The starting design was a 91-residue minibinder whose three helices lay against a largely helical protein from Micromonosporaceae, annotated as a type VII secretion target. Its first and third helices made most of the contact, with hydrophobic side chains in the middle and salt bridges around the edges. All structures and outcomes here, including every verdict on binding, came from computer predictions rather than measurements.

Target sequence: MTLKAAIDALHTDATTWDETSGVLSRAAEEANALTLTEGQLSWASRPTGLLDTYAEIQAKVGALLAQGAQTHAELARTLDQVATAYERDDEQAAARLGGVWDVRD

Starting binder: LEELIEFLDALPDVWEELKGLDPESDEAREKQVEIIEEGAAILESELEEFEEENEDDDDPDVEPIVEFFEVVIDAFLEALEQFQARRAARS

Predicted structure:
């Protein structure tokens, strides 16, 4: 695998983490948007204990999906930064190896 | 239900553990897959138990809870597919 191919793989890995972050973020929004306590036709006839329990779970899940999305996004950022740093270092190394630098034979 | 609550209580620490791994490593990818697979399995198990306890589809309070589980399960399964497809493509 060439250095360029390795850098491209790091960017591809970063994309995977970032796309997964988006999946979890959208799920957090969708989960939070669901009404687990019925406010219309069914609420007057329902025991509230079941819905209260799952409303608490909904809140926990929504927060934890958002936290997971942030974790994935941070790892994606780290991979992009590493790939960018390799790209910069490779340019500097190429300039040194281009015969203008004092290199060992 | 208690298994789900235990998983959710542990998940913040699990996310922090994942964030501490080197994202270039196979360990970080394997850890992500482990987290998502465990979560999906627990959520699917809880949905199955909930549906068995509430087989009467006439109760409108049941449907939003089923939909909630399905949204979260689908998200976990989609996240899992991202990493499994990426692993195959990398070879």
């Amino acid at each position: 695998m060439t250095l360029k191919a390795a850098i491209d793989a790091l960017h591809t890995d970063a994309t995977t983490w970032d796309e997964t972050s988006g999946v979890l973020s959208r799920a957090a929004e969708e989960a939070n948007a669901l009404t687990l306590t019925e406010g219309q036709l069914s609420w007057a006839s329902r025991p509230t204990g079941l819905l209260d329990t799952y409303a608490e779970i909904q809140a926990k899940v929504g927060a934890l999906l958002a936290q997971g999305a942030q974790t994935h996004a941070e790892l994606a950022r780290t991979l992009d930064q590493v790939a960018t740093a390799y790209e910069r270092d490779d340019e500097q190394a190429a300039a040194r190896l281009g015969g203008v630098w004092d290199v060992r034979d | 239900l208690e298994e789900l609550i235990e998983f959710l209580d542990a998940l913040p620490d699990v996310w922090e553990e994942l964030k501490g791994l080197d994202p270039e490593s196979d360990e970080a990818r394997e850890k992500q897959v482990e987290i998502i697979e465990e979560g999906a399995a627990i959520l699917e198990s809880e949905l199955e138990e909930f549906e068995e306890e509430n087989e009467d589809d006439d109760d409108p309070d049941v449907e939003p809870i089923v939909e909630f589980f399905e949204v979260v399960i689908d998200a976990f399964l989609e996240a899992l597919e991202q990493f499994q497809a990426r692993r195959a493509a990398r070879s």

The first step changed the binder's Ile5 to Tyr, at a first-helix position with no consistent target contact. The change was predicted to be harmless, and the starting design remained the current lead. The ring reached target Ile57 and Lys60, but binder Asp9 lost its salt bridge to that lysine, so the effects may have cancelled.

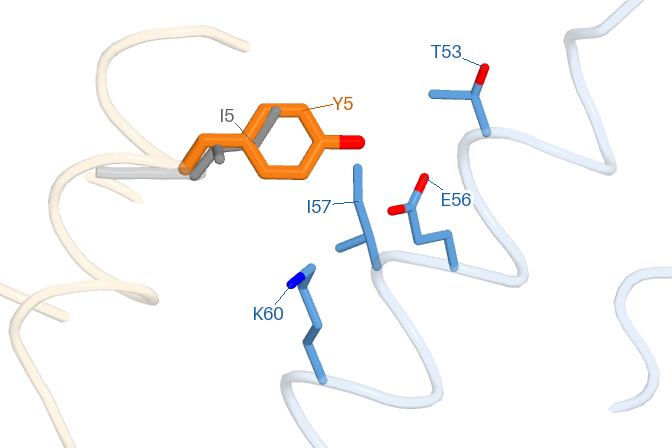
Ile5 to Tyr near target Ile57 and Lys60, with the old side chain gray, the new one orange and target residues blue. Each close-up shows one of several predicted models, with close polar atoms joined by dashes; a bond that most other predictions lack is treated as absent in the text.

Next came Pro64 to Thr in the third helix, where the proline had rested on target Leu36. The modelled interface improved, making this the current lead. Threonine touched both Leu34 and Leu36 in the target's loop, and binder Asp61 gained hydrogen bonds to target Thr37, although some packing on target Tyr54 went. Removing the rigid proline probably let this stretch settle against the loop.

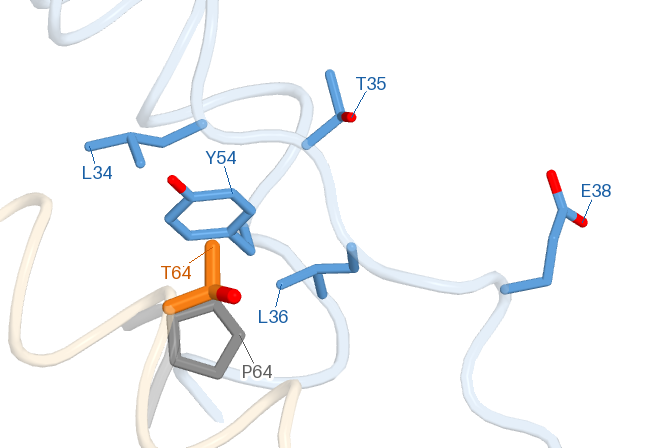
Pro64 to Thr beside target Leu34, Thr35 and Leu36.

Step three changed Arg86 to Met. This third-helix arginine had touched target Thr12 and Thr16, hydrogen bonded to Ala9's backbone and paired with Asp13. The prediction hardly moved, and the change was dropped. Methionine lay against Asp13 and Thr16, suggesting that packing could stand in for charge here.

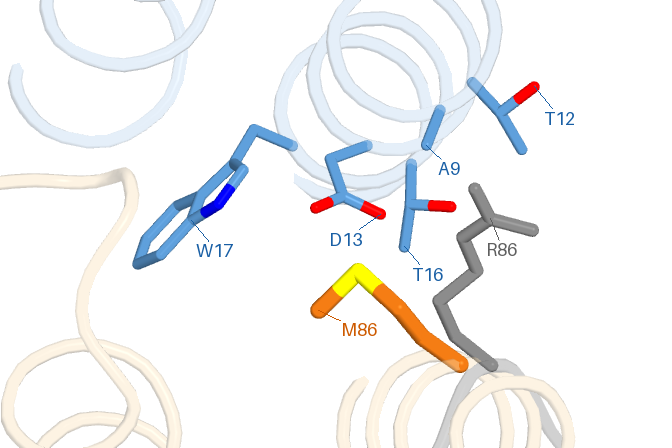
Arg86 to Met near target Thr12, Asp13 and Thr16.

Step four combined Ala28 to Val, Arg29 to Ile and Asp59 to Gln. In the second helix, Ala28 had grazed target Trp17, and Arg29 had grazed Asp13 and Trp17; the loop residue Asp59 had touched target Leu41 and paired with Arg46. The set came out level in the prediction and was not kept. Valine packed on Trp17, isoleucine made no lasting contact, and glutamine met target Ser42. New packing may have offset the lost salt bridge.

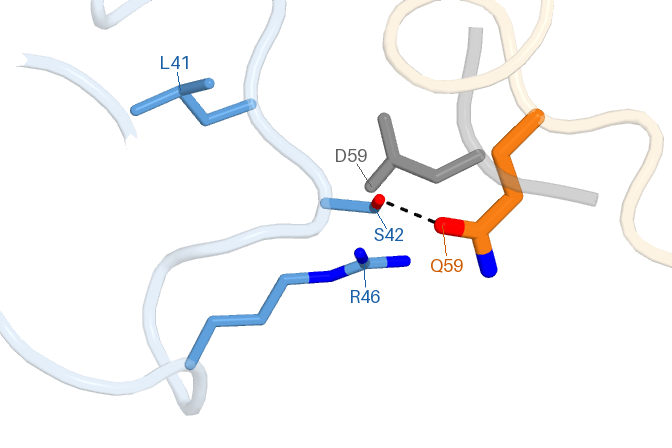
Asp59 to Gln near target Leu41, Ser42 and Arg46.

Glu24 to Asn followed, in a binder loop touching target Leu10 and Leu79. It was predicted to be harmless but offered no reason to replace the current lead. Asparagine kept both contacts, so the charge seemed dispensable.

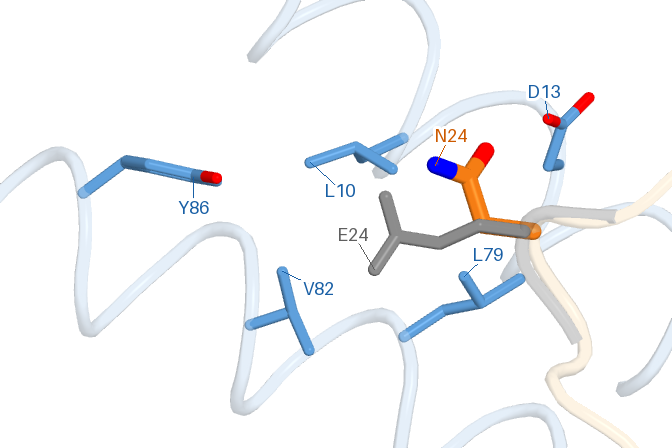
Glu24 to Asn beside target Leu10 and Leu79.

Step six brought Lys19 to Arg, Phe50 to Pro and Arg90 to Lys. The first-helix lysine had paired with target Glu74, the second-helix phenylalanine had packed on target Leu50, and Arg90, near the binder's end, had brushed Asp13. Together they were a predicted loss. Arg19 preserved the salt bridge, but the other new residues made no stable contact, and binder Asp61 lost its bonds to target Thr37. A proline disturbing the helix was a plausible cause, though untested alone.

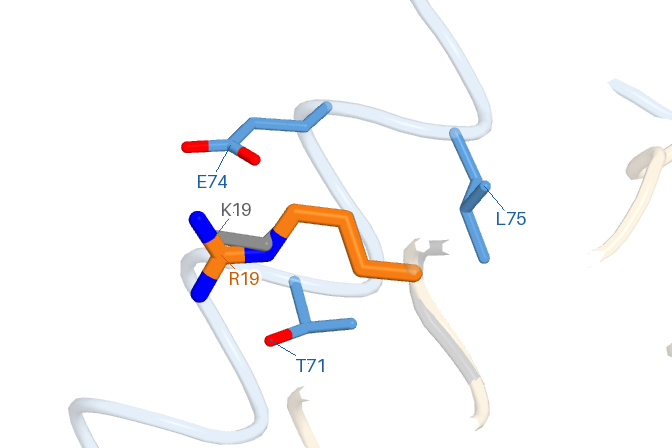
Lys19 to Arg near target Thr71, Glu74 and Leu75.

Step seven changed Leu4 to Ile, where the first helix only just reached target Ile57. This was expected to hurt and was discarded. Isoleucine did pack on Ile57, but the backbone hydrogen bond from binder Pro12 to target Gln67 disappeared. The local contacts offered no clear explanation.

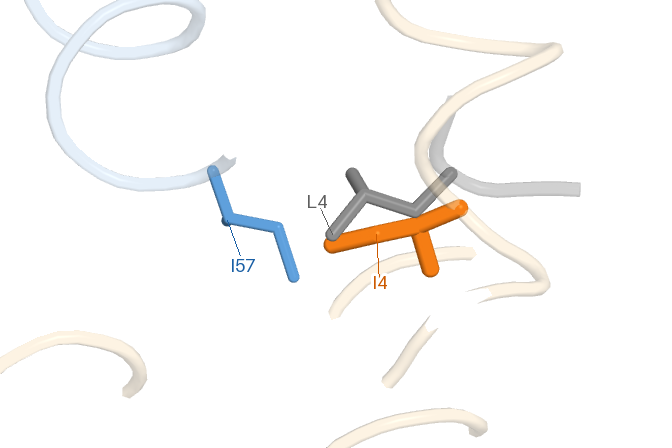
Leu4 to Ile beside target Ile57.

Arg90 to His revisited the faint contact with target Asp13. The prediction was essentially unchanged, as was the current lead. Histidine held no contact, suggesting that this position had been contributing little.

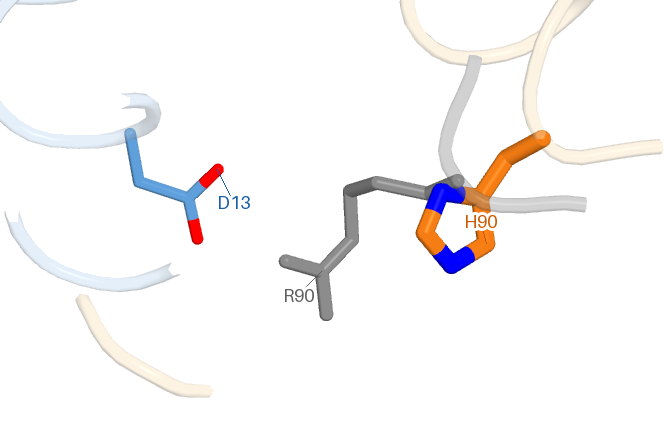
Arg90 to His near target Asp13.

Step nine changed Gln82 to Leu in the third helix, where glutamine had touched target Glu19 and hydrogen bonded to Thr20. The result was a predicted gain and became the current lead. Leucine packed on both residues without those bonds. Covering their carbon atoms with a helix-friendly hydrophobic side chain was probably worth more than hydrogen bonds that water could also supply.

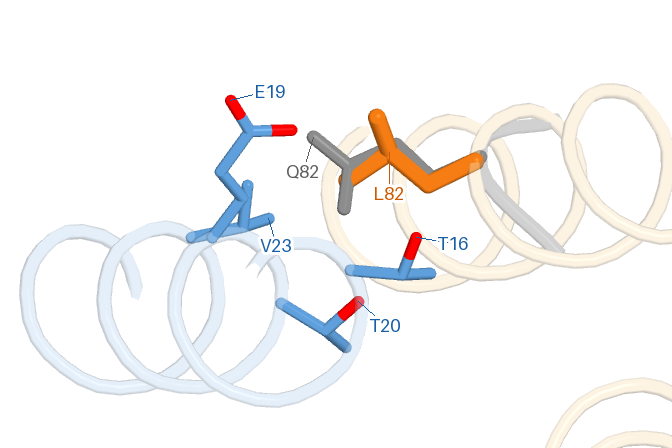
Gln82 to Leu against target Glu19 and Thr20.

Then came Pro23 to Phe, in the binder loop resting on target Leu75, Thr78 and Leu79. The modelled interface deteriorated sharply. Phenylalanine touched the same residues, but binder Pro12 lost its bond to target Gln67, and binder Leu18 left target Thr71. The bulkier ring, or a looser loop, may have shifted the first helix.

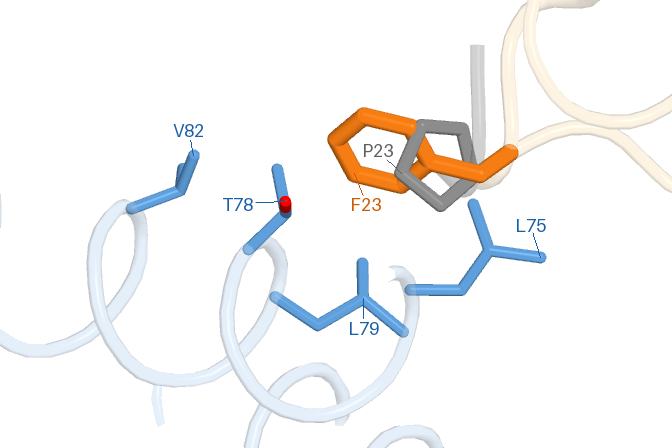
Pro23 to Phe against target Leu75, Thr78 and Leu79.

Step eleven tried Pro23 to Asn against the same patch. It came out behind in the prediction, though less severely. Asparagine made no steady contact, and binder Pro12 and Trp15 lost hydrogen bonds to the target. Taken together, the two variants suggested that proline supplied both a compact nonpolar surface and a useful loop shape.

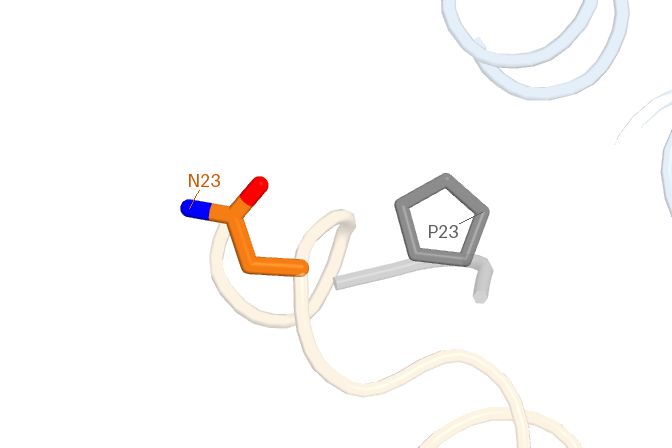
Pro23 to Asn, with the old binder overlaid on the new pose and no target residue close enough to draw.

Gln32 to Ile altered a second-helix residue that had packed on target Trp17 and His72 and hydrogen bonded to the histidine. The change was expected to hurt, so glutamine stayed. Isoleucine retained the packing but could not make the bond, which probably mattered beside a polar ring.

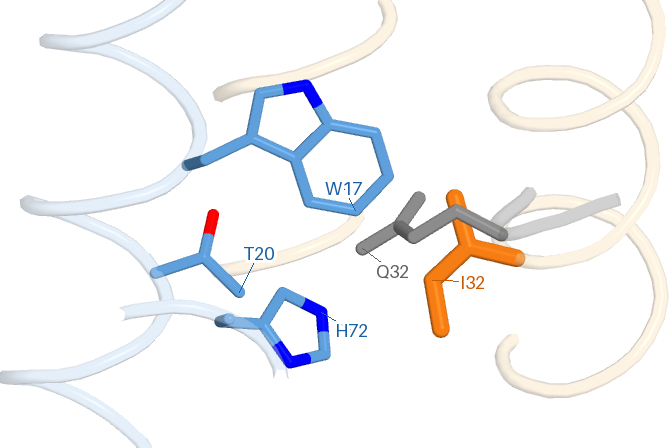
Gln32 to Ile beside target Trp17 and His72.

Step thirteen combined Leu43 to Phe in the second helix with Glu67 to Arg and Glu81 to Arg in the third. Of the old residues, only Glu67 had a consistent contact, with target Leu34. The trio came out ahead in the prediction and became the current lead. Phe43 reached target Val61 as binder Val72 left it, Arg67 stayed on Leu34, and Arg81 made no lasting contact. Better filling or less negative charge facing an acidic target could have helped, but no change was tested separately.

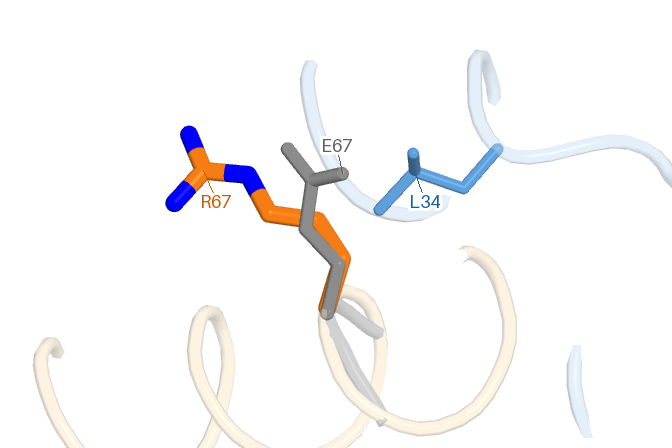
Glu67 to Arg beside target Leu34.

Step fourteen joined Ile5 to Tyr and Arg90 to His with Ile36 to Gln in the second helix. Neither isoleucine had held a target contact, while Arg90 now paired with Asp13. The combination was predicted to be harmful. Tyrosine packed on target Ile57 and hydrogen bonded to Glu56, glutamine grazed target Leu24 and His72, and histidine lost the salt bridge. Suspicion fell on the polar Gln36, since the other changes had been harmless alone, albeit in earlier designs.

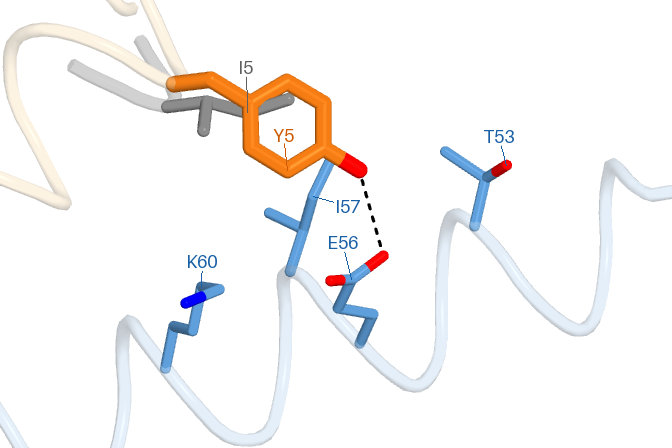
Ile5 to Tyr near target Glu56, Ile57 and Lys60.

Phe83 to Met replaced a third-helix ring lying on target Thr16, Trp17 and Thr20. It was a predicted loss. Methionine only skimmed Thr20, and neighboring binder residues lost contacts too, suggesting that this patch needed a broad, flat side chain.

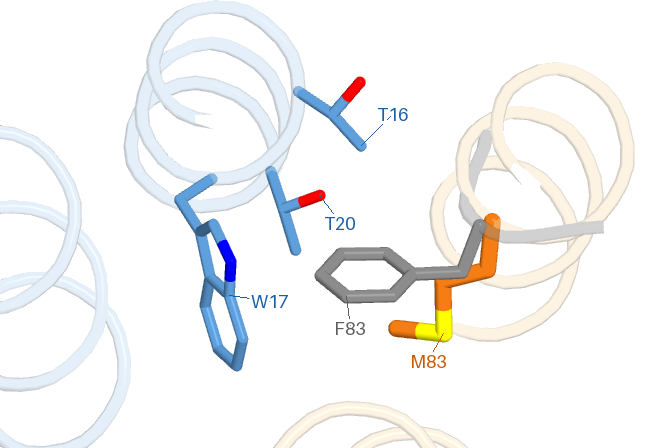
Phe83 to Met near target Thr16, Trp17 and Thr20.

Step sixteen combined Glu24 to Gln, Phe68 to Tyr and Phe83 to Arg. Glu24 had touched target Leu10, Phe83 had covered the Trp17 patch, and Phe68, in the third helix, had nestled among target Ala31, Tyr54, Ile57, Gln58 and Val61. The design fell far behind in the prediction. Glutamine added target Leu79, tyrosine bonded to Gln58's backbone but left Tyr54 and Ile57, and arginine scarcely reached Thr16 and Trp17. Losing the ring at 83 probably contributed again, though the blame could not be divided.

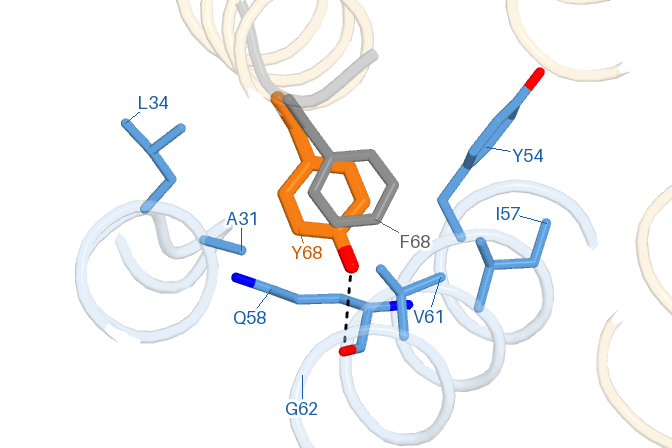
Phe68 to Tyr among target Ala31, Tyr54, Ile57, Gln58 and Val61.

Step seventeen changed Leu8 to Tyr, where the first helix had packed on target Ile57, Val61 and Leu64. The modelled interface deteriorated. Tyrosine kept Leu64 but traded the others for Lys60, and binder Pro12 lost its contacts. The ring was probably too large for the leucine's niche.

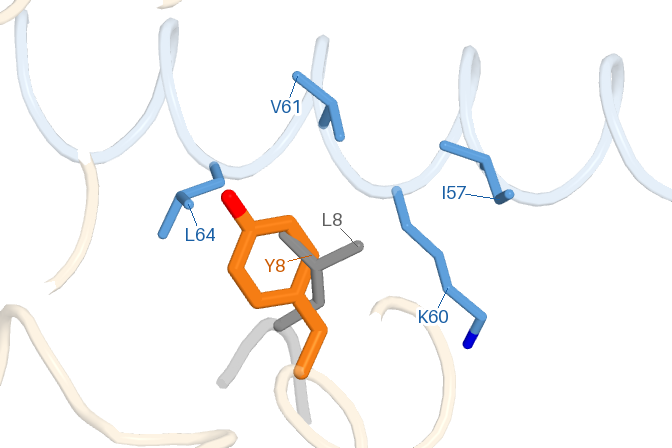
Leu8 to Tyr near target Ile57, Lys60, Val61 and Leu64.

The best design was therefore the one from step thirteen, carrying Leu43 to Phe, Pro64 to Thr, Glu67 to Arg, Glu81 to Arg and Gln82 to Leu. It came out far ahead of the start, with a confidently predicted interface.

Final binder: LEELIEFLDALPDVWEELKGLDPESDEAREKQVEIIEEGAAIFESELEEFEEENEDDDDPDVETIVRFFEVVIDAFLEALRLFQARRAARS

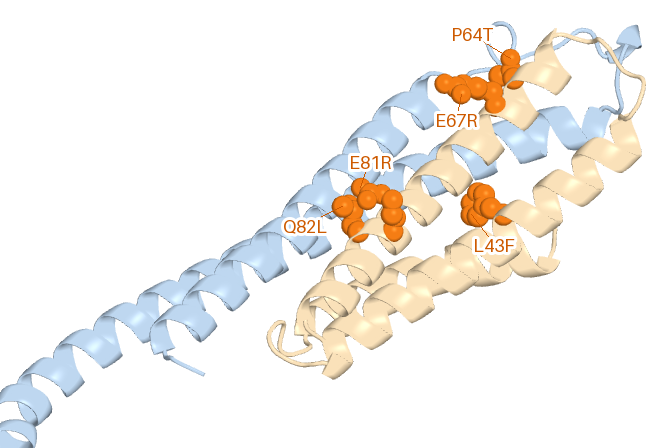
The final complex, with the target pale blue, the binder pale orange and the changed side chains as orange spheres.

For this target, the predictions favored well-fitted hydrophobic side chains: binder Leu8 on target Ile57, Val61 and Leu64, Pro23 on Leu75, Thr78 and Leu79, Leu82 on Glu19 and Thr20, and Phe83 over Trp17. Binder Phe68 and Trp15 also made broad contacts, though neither was tested alone. Threonine at 64 suited the target's loop, and binder Gln32 offered a hydrogen bond to target His72. The backbone bond from binder Pro12 to target Gln67 looked worth protecting, since it vanished in many losing designs, while charges at binder positions 24 and 86 seemed negotiable. The predictions argued against isoleucine at 4 or 32, a bulky ring at 8, replacing the proline at 23, and giving up the aromatic ring at 83.